# Reading a minibinder interface on a staphylococcal Nudix protein

The target is a MutT/nudix family protein from Staphylococcus. The site spans a loop bearing Lys26 and Tyr31, the adjoining Met32, a stretch from Val119 to Glu127, and a hairpin turning near Gly150. A 63-residue minibinder faces it with its second and third helices.

Target sequence: MNQPKVQVSCVLKDDNRVLMIRRVKKKAHTYMQLIPAGGHVELGESLREAVVREMAEETGVQMIEPQLIGVITFISDVDGSHNVCFMHWSEAYTGNVETREPDKVVPEWTKRDELTTNVDIPFYYREFFKQYERNDNHFVNCTVKFIENGEINVFFD

Starting binder: NRTAEELAAELREALAKGSYPAAQFLRLRKQFYANIDGMSLSEARAVLVLLWEYEAKMAEANR

The two are predicted to dock like this:
């Protein structure tokens, strides 16, 4: 519980749209948020293996050649969690999008050009993608700190 | 008991003030989740959008 965990995340682009995950578990603090697909890296997995597996589990599609585009380190004084999330981008896939975990997450296509402005996307993801675009698509190193008093600090290295 | 309309009205007033104290955010979010079972989906979404806007403004003010 008190050690950093490794996560992966991916946004999948198809033409003018991106595939995201709507969180539907009502009691979670993430309820109704729209976020990239992803989850924890399991023992024995590379980042690529983990992100392909997580996308398939949550959406049913098989991503092709996800690209590592950055990292967001989430540090919470509120619950003591510390997650290092490796962010990916993909523009190719096979299969059809389907809801596989209806009590937890629902895949949703959203407009690509709203990735940095859609209020349903947590602001720290919007800031990450703004920085990625501003950096000419170079690797982004981001830290998000949830402070016990309710403040949330976002900074880039 | 707080209704979605009451929470949304309070959040809109708070956003209009242009000052985003974290204590107010925590209280309003706590009240939202304490009352969520009495809300329709559209009511809950209306309050959540305002909470997310507050959160973003609060983080922006801290930079």

All structures and binding changes here are computed predictions, not laboratory measurements. Swaps always refer to the binder, and each variant is compared with the template, the best design so far.

## E55K/A59L/R63K

What happens when three swaps alter the binder's C-terminal end? The variant ranks far lower. In the template, Glu55 and Ala59 rest against the target's Phe123, and Arg63 pairs with its Glu127. The variant has no reliable placement, so the charge reversal at 55 cannot be separated from the other swaps.

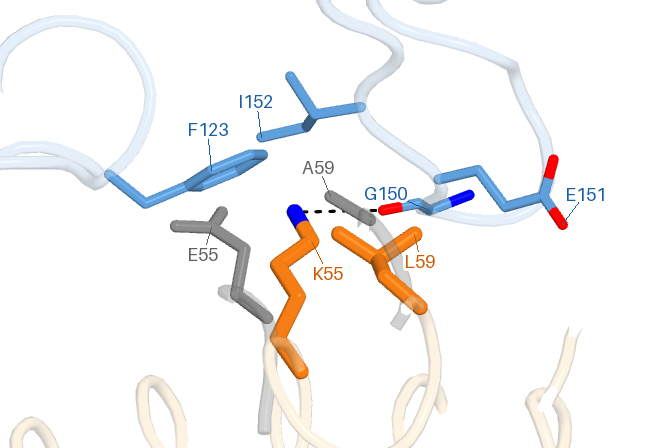
E55K and A59L near target Phe123 and Ile152, with old side chains gray, new ones orange and target residues blue. Each close-up shows one of several predicted models, with close polar atoms joined by dashes; the text goes by what most predictions agree on, which may be fewer bonds.

## A22L/Y33L/N62S

How do two leucines in helix 2 and a serine in helix 3 fare? The predicted effect is strongly negative. Binder Ala22 and Asn62 lay against the target's hairpin, while Tyr33 hydrogen-bonded to the target's His29 backbone. Leucine cannot make that bond and may crowd position 22, but the new pose is too uncertain to tell.

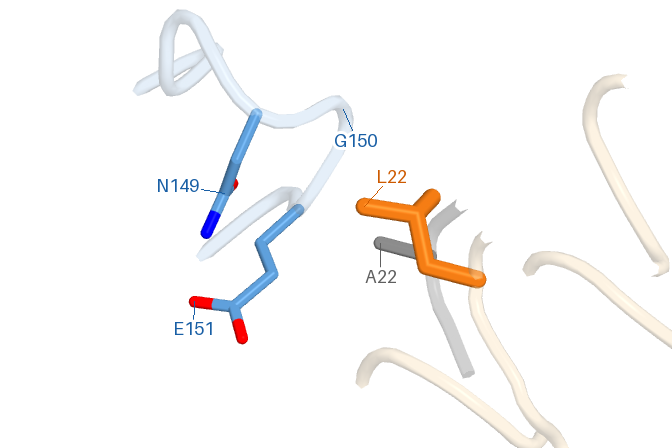
A22L beside target Asn149, Gly150 and Glu151.

## A22T/L48F

What about threonine at 22 and phenylalanine at 48? The modelled interaction gets much weaker. Binder Leu48 sat against the target's Tyr31 and Met32. Both swaps add bulk at existing contacts, which might explain why no convincing complex emerges.

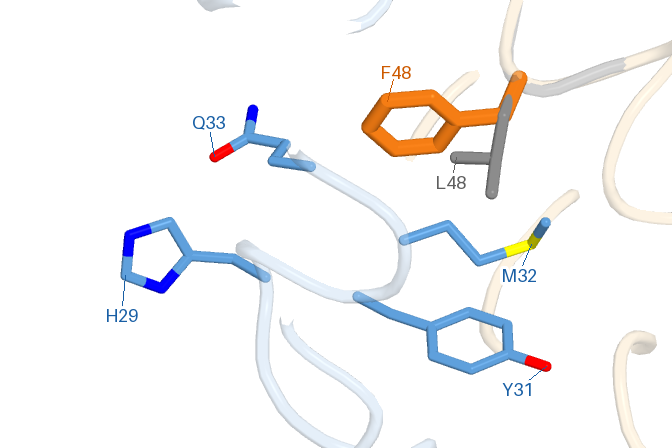
L48F near target Tyr31 and Met32, with the variant laid onto the template's pose.

## L41Y/V49H/W52Y

Does helix 3 suit three new aromatic side chains? This variant ranks lower. Binder Tyr41 still meets the target's Met32, and His49 its Val119. Tyr52 gains a hydrogen bond to the target's Tyr31 backbone but gives up tryptophan's contact with Met32. The larger ring may cover this surface better.

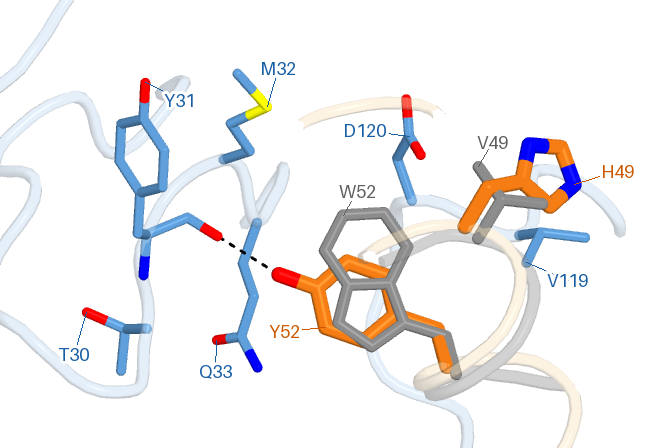
W52Y and V49H near target Tyr31, Met32, Val119 and Asp120.

## L48F/E55D/R63K

What if phenylalanine at 48 comes with two charge-preserving swaps? The variant is predicted to bind far more weakly, with no dependable pose. Binder Glu55 lay against the target's Phe123 and Ile152, and aspartate offers less chain for such packing. L48F could equally be responsible.

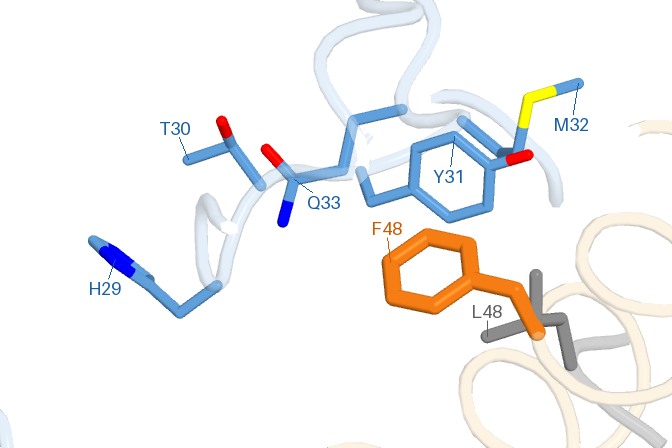
L48F beside target Tyr31 and Met32.

## Y33M/L48K/N62L

How does lysine at 48 do alongside methionine and leucine? The ranking drops sharply, and the binder's placement becomes uncertain. A charge now replaces the leucine that met the target's Tyr31 and Met32, plausibly a poor match for those largely nonpolar groups. The binder also loses its ring at 33.

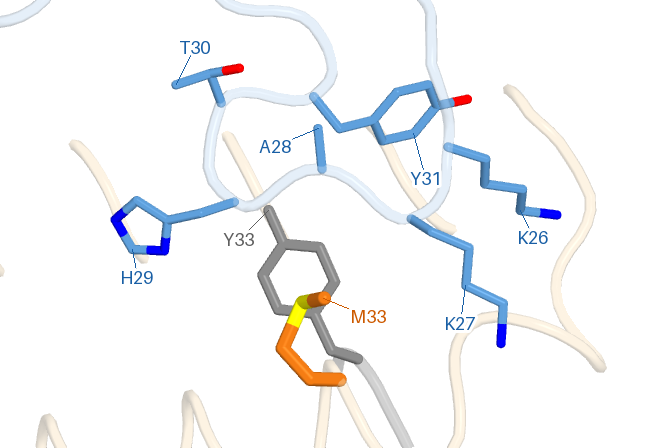
Y33M beside the target loop from Lys26 to Tyr31.

## Y33F/M39F/N62R

What do two phenylalanines and an arginine bring? The predicted effect is positive. Binder Phe33 trades tyrosine's hydrogen bond for packing against the target's Ala28 and His29, while Phe39, in a loop, makes no lasting contact. Arg62 turns simple contact with the target's Glu151 into a salt bridge, although Arg63 loses its bridge to Glu127. The new charge pair may help, but no swap is isolated. All three enter the template.

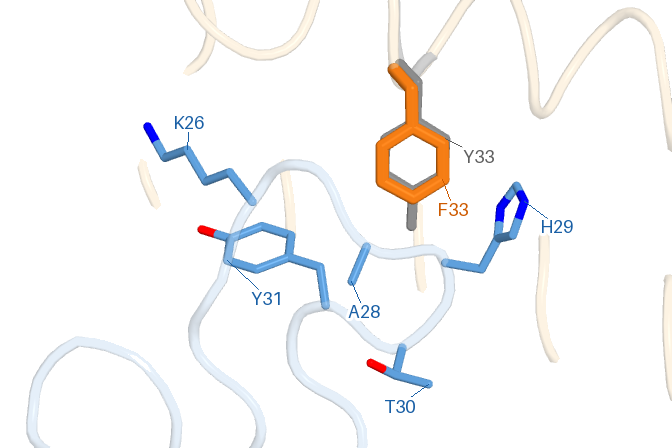
Y33F near target Ala28, His29 and Tyr31.

## A23F/A56Q/R62P

What follows from enlarging two alanines and placing proline at 62? The modelled interaction gets weaker. Binder Phe23 only grazes the target's Asn149, as alanine did, while Gln56 keeps contact with its Phe123 and adds a hydrogen bond to Arg126. Proline removes the bridge to target Glu151 and tends to disrupt helices, which may outweigh that gain.

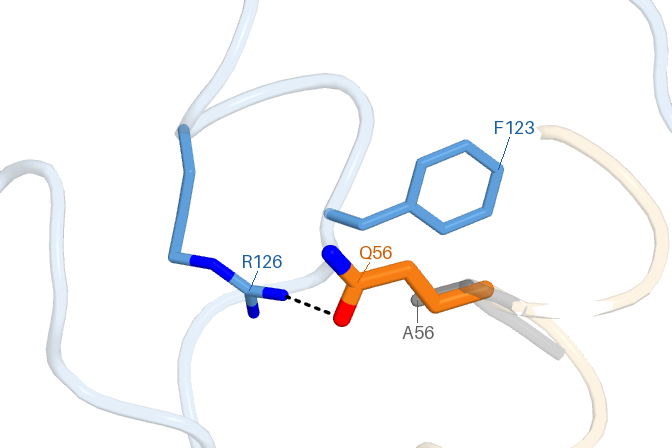
A56Q beside target Phe123 and Arg126.

## A44Q/V49R/E53Q

How does helix 3 respond to two glutamines and an arginine? The variant is predicted to bind more tightly. Binder Gln44 hydrogen-bonds to the target's Tyr31, which alanine hardly reached. Arg49 keeps valine's contact with target Val119 and adds a salt bridge to Asp120. Gln53 now meets Val119 too, and removes a negative charge near this acidic spot. Together they plausibly improve the chemical match, and all are carried forward.

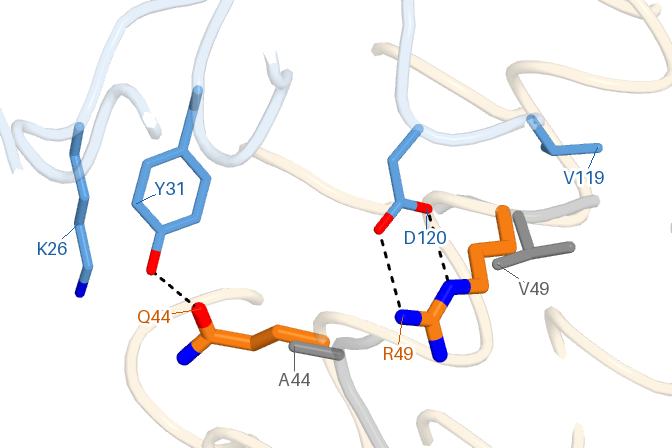
V49R and A44Q near target Tyr31, Val119 and Asp120.

## A22S/K57G

What comes of serine in helix 2 and glycine in helix 3? This pair ranks higher and joins the template. Binder Ser22 touches the target's Asn149 just as alanine did, and position 57 has no persistent contact before or after. Binder Phe33 gains packing against target Tyr31, while contacts with Gly150 and Met32 slip elsewhere. The contacts do not clearly explain the gain.

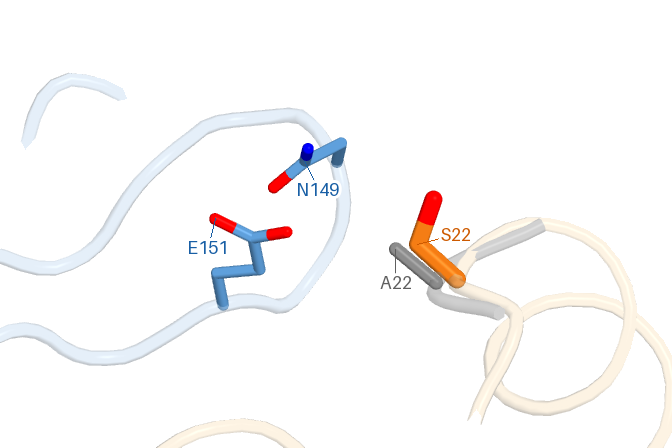
A22S beside target Asn149 and Glu151.

## R49E/R63Y

What if two arginines become glutamate and tyrosine? The predicted effect is negative, and large. Binder Glu49 puts a like charge beside the target's Asp120, where a salt bridge stood, and neighbouring contacts with Val119 disappear. Tyr63 gains a hydrogen bond to target Glu127 and packing with Gln131 and Phe156, but repulsion at 49 probably dominates.

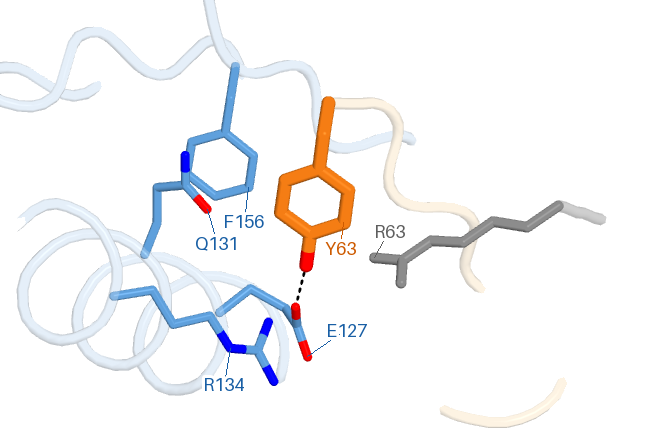
R63Y near target Glu127, Gln131 and Phe156, with the old binder laid onto the new pose.

## R29K/F32V/R62N

How does restoring asparagine at 62 fare, along with two helix 2 swaps? The variant is predicted to bind more weakly. Binder positions 29 and 32 stay clear of the target. Arg62 engaged both Glu151 and Asn153 on the target, whereas asparagine keeps only a hydrogen bond to Glu151. Reach and charge seem useful here, though packing against the target's Lys26 and Tyr31 also lapses.

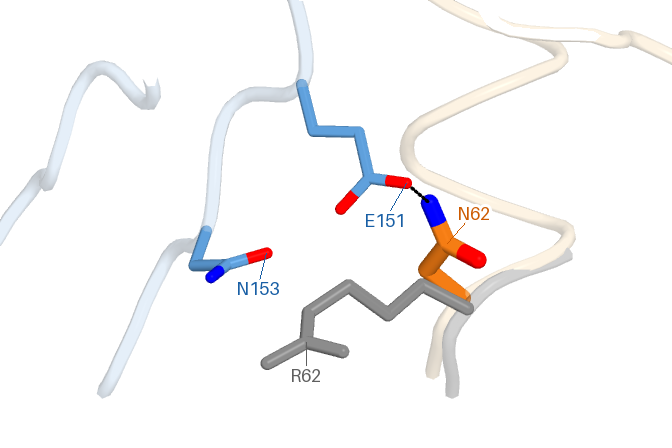
R62N beside target Glu151 and Asn153.

## S22R/E55I

What do arginine at 22 and isoleucine at 55 do? The modelled interaction weakens greatly. Binder Arg22 gains a salt bridge to the target's Glu151, while Ile55 keeps contact with its Ile152 but loses Phe123. Bulk at 22 or the shorter, branched chain at 55 may be costly. A new salt bridge is no guarantee of a higher ranking.

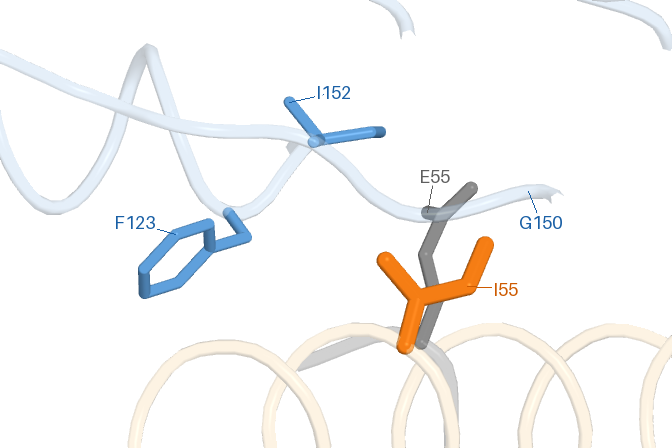
E55I near target Phe123, Gly150 and Ile152.

## F25M/R45V/L48I

How do methionine, valine and isoleucine serve at these positions? The variant ranks much lower and has no trustworthy pose. Binder Phe25 covered the target's Gly150, and Leu48 its Tyr31 and Met32. Arg45 packed against target Met32 and bridged to Asp120, despite the like charge of target Arg22 nearby. Valine cannot form that bridge, although any of the swaps could matter.

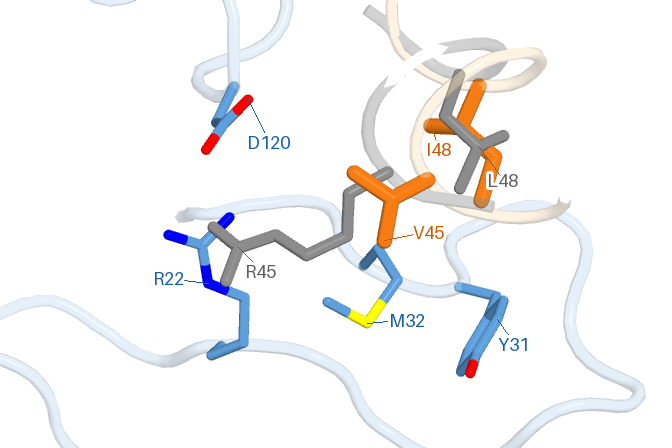
L48I and R45V near target Arg22, Tyr31, Met32 and Asp120.

## F33W/L41M/A59L

What happens with tryptophan, methionine and leucine together? Predicted binding is much weaker. Binder Trp33 still meets the target's Tyr31, Met41 settles against its Met32, and Leu59 reaches Ile152 as well as Phe123. Yet binder Ser22, Phe25 and Glu55 lose their hairpin contacts, suggesting that added bulk displaces neighbours.

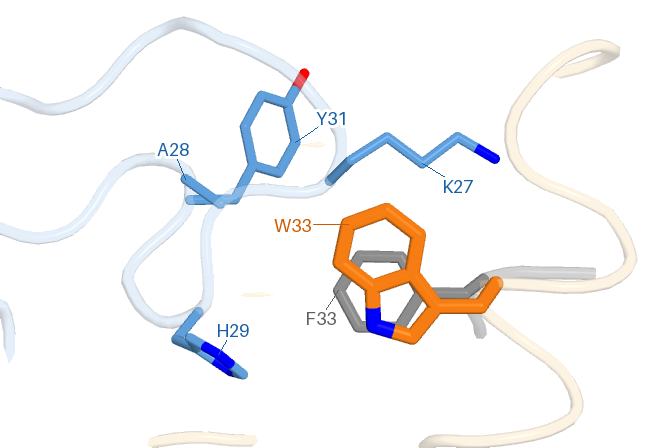
F33W near target Ala28, His29 and Tyr31.

## F25M/I36R/Q53M

What about two methionines and an arginine at 36? The predicted effect is sharply negative, leaving the binding pose unresolved. Binder Ile36 nestled against the target's Lys26 and Tyr31, so arginine may bring like charges together. The residues that met target Gly150 and Val119 change too, so the cause stays open.

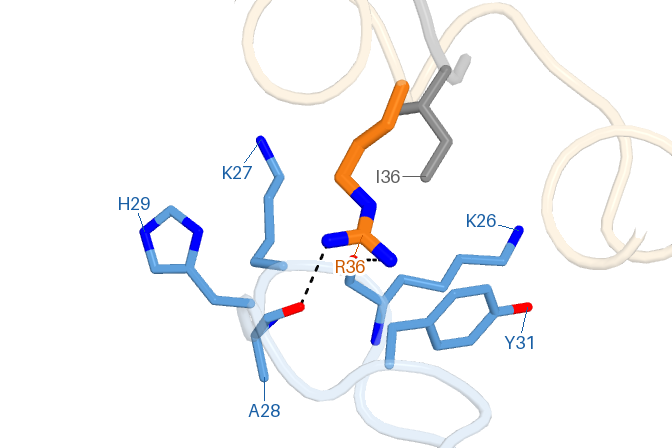
I36R near target Lys26, Lys27 and Tyr31.

## L26V/R63Y

How does tyrosine at 63 fare when paired with valine at 26? The variant ranks lower. Binder Val26 keeps leucine's contact with the target's Asn149, and Tyr63, like arginine, merely brushes its Glu127. Binder Phe33 loses target Tyr31, but the swapped residues' own contacts explain little.

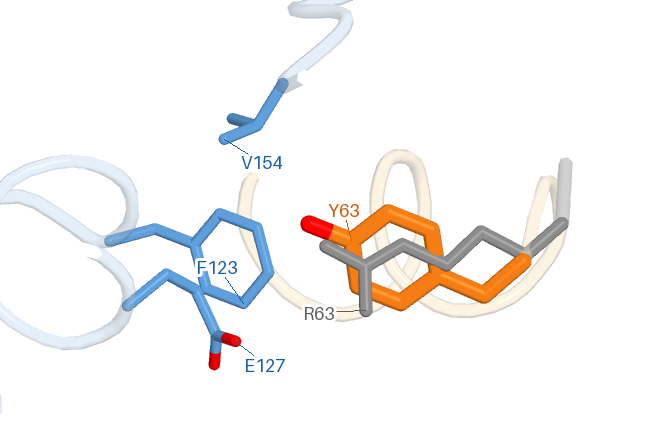
R63Y near target Phe123, Glu127 and Val154.

## The resulting design

The best design carries A22S/Y33F/M39F/A44Q/V49R/E53Q/K57G/N62R. It ranks far above the start, and its interface is predicted with confidence.

Final binder: NRTAEELAAELREALAKGSYPSAQFLRLRKQFFANIDGFSLSEQRAVLRLLWQYEAGMAEARR

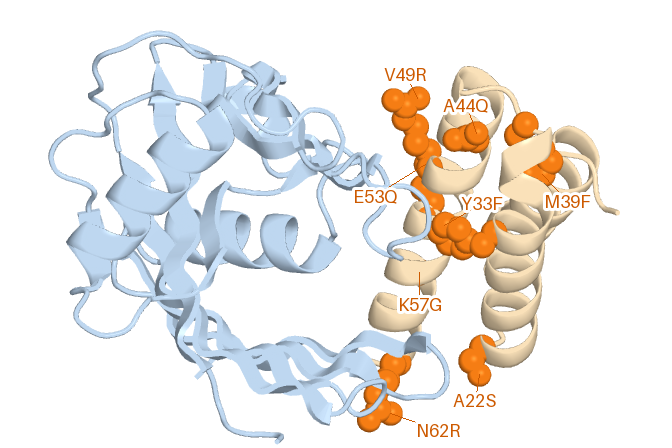
The final complex, with the target pale blue, the binder pale orange and side chains that differ from the start as orange spheres.

## What this target wants

The predictions favor a nonpolar centre: binder Leu48 and Trp52 against the target's Met32, with Phe33 and Ile36 against its Tyr31. Around this they favor long polar side chains, with Arg45 and Arg49 pairing with target Asp120, Arg62 with Glu151, and Gln44 hydrogen-bonding to Tyr31. Binder Gln53 adds contact with target Val119.

Near the target's hairpin and Phe123, the preferred pattern is a small binder residue at 22, phenylalanine at 25, glutamate at 55 and alanines at 56 and 59.

The predictions disfavor negative charge at 49, proline at 62, extra bulk at 22 or 59, and the replacements tried for Leu48 and Glu55. Because swaps always came in groups, each preference remains an inference.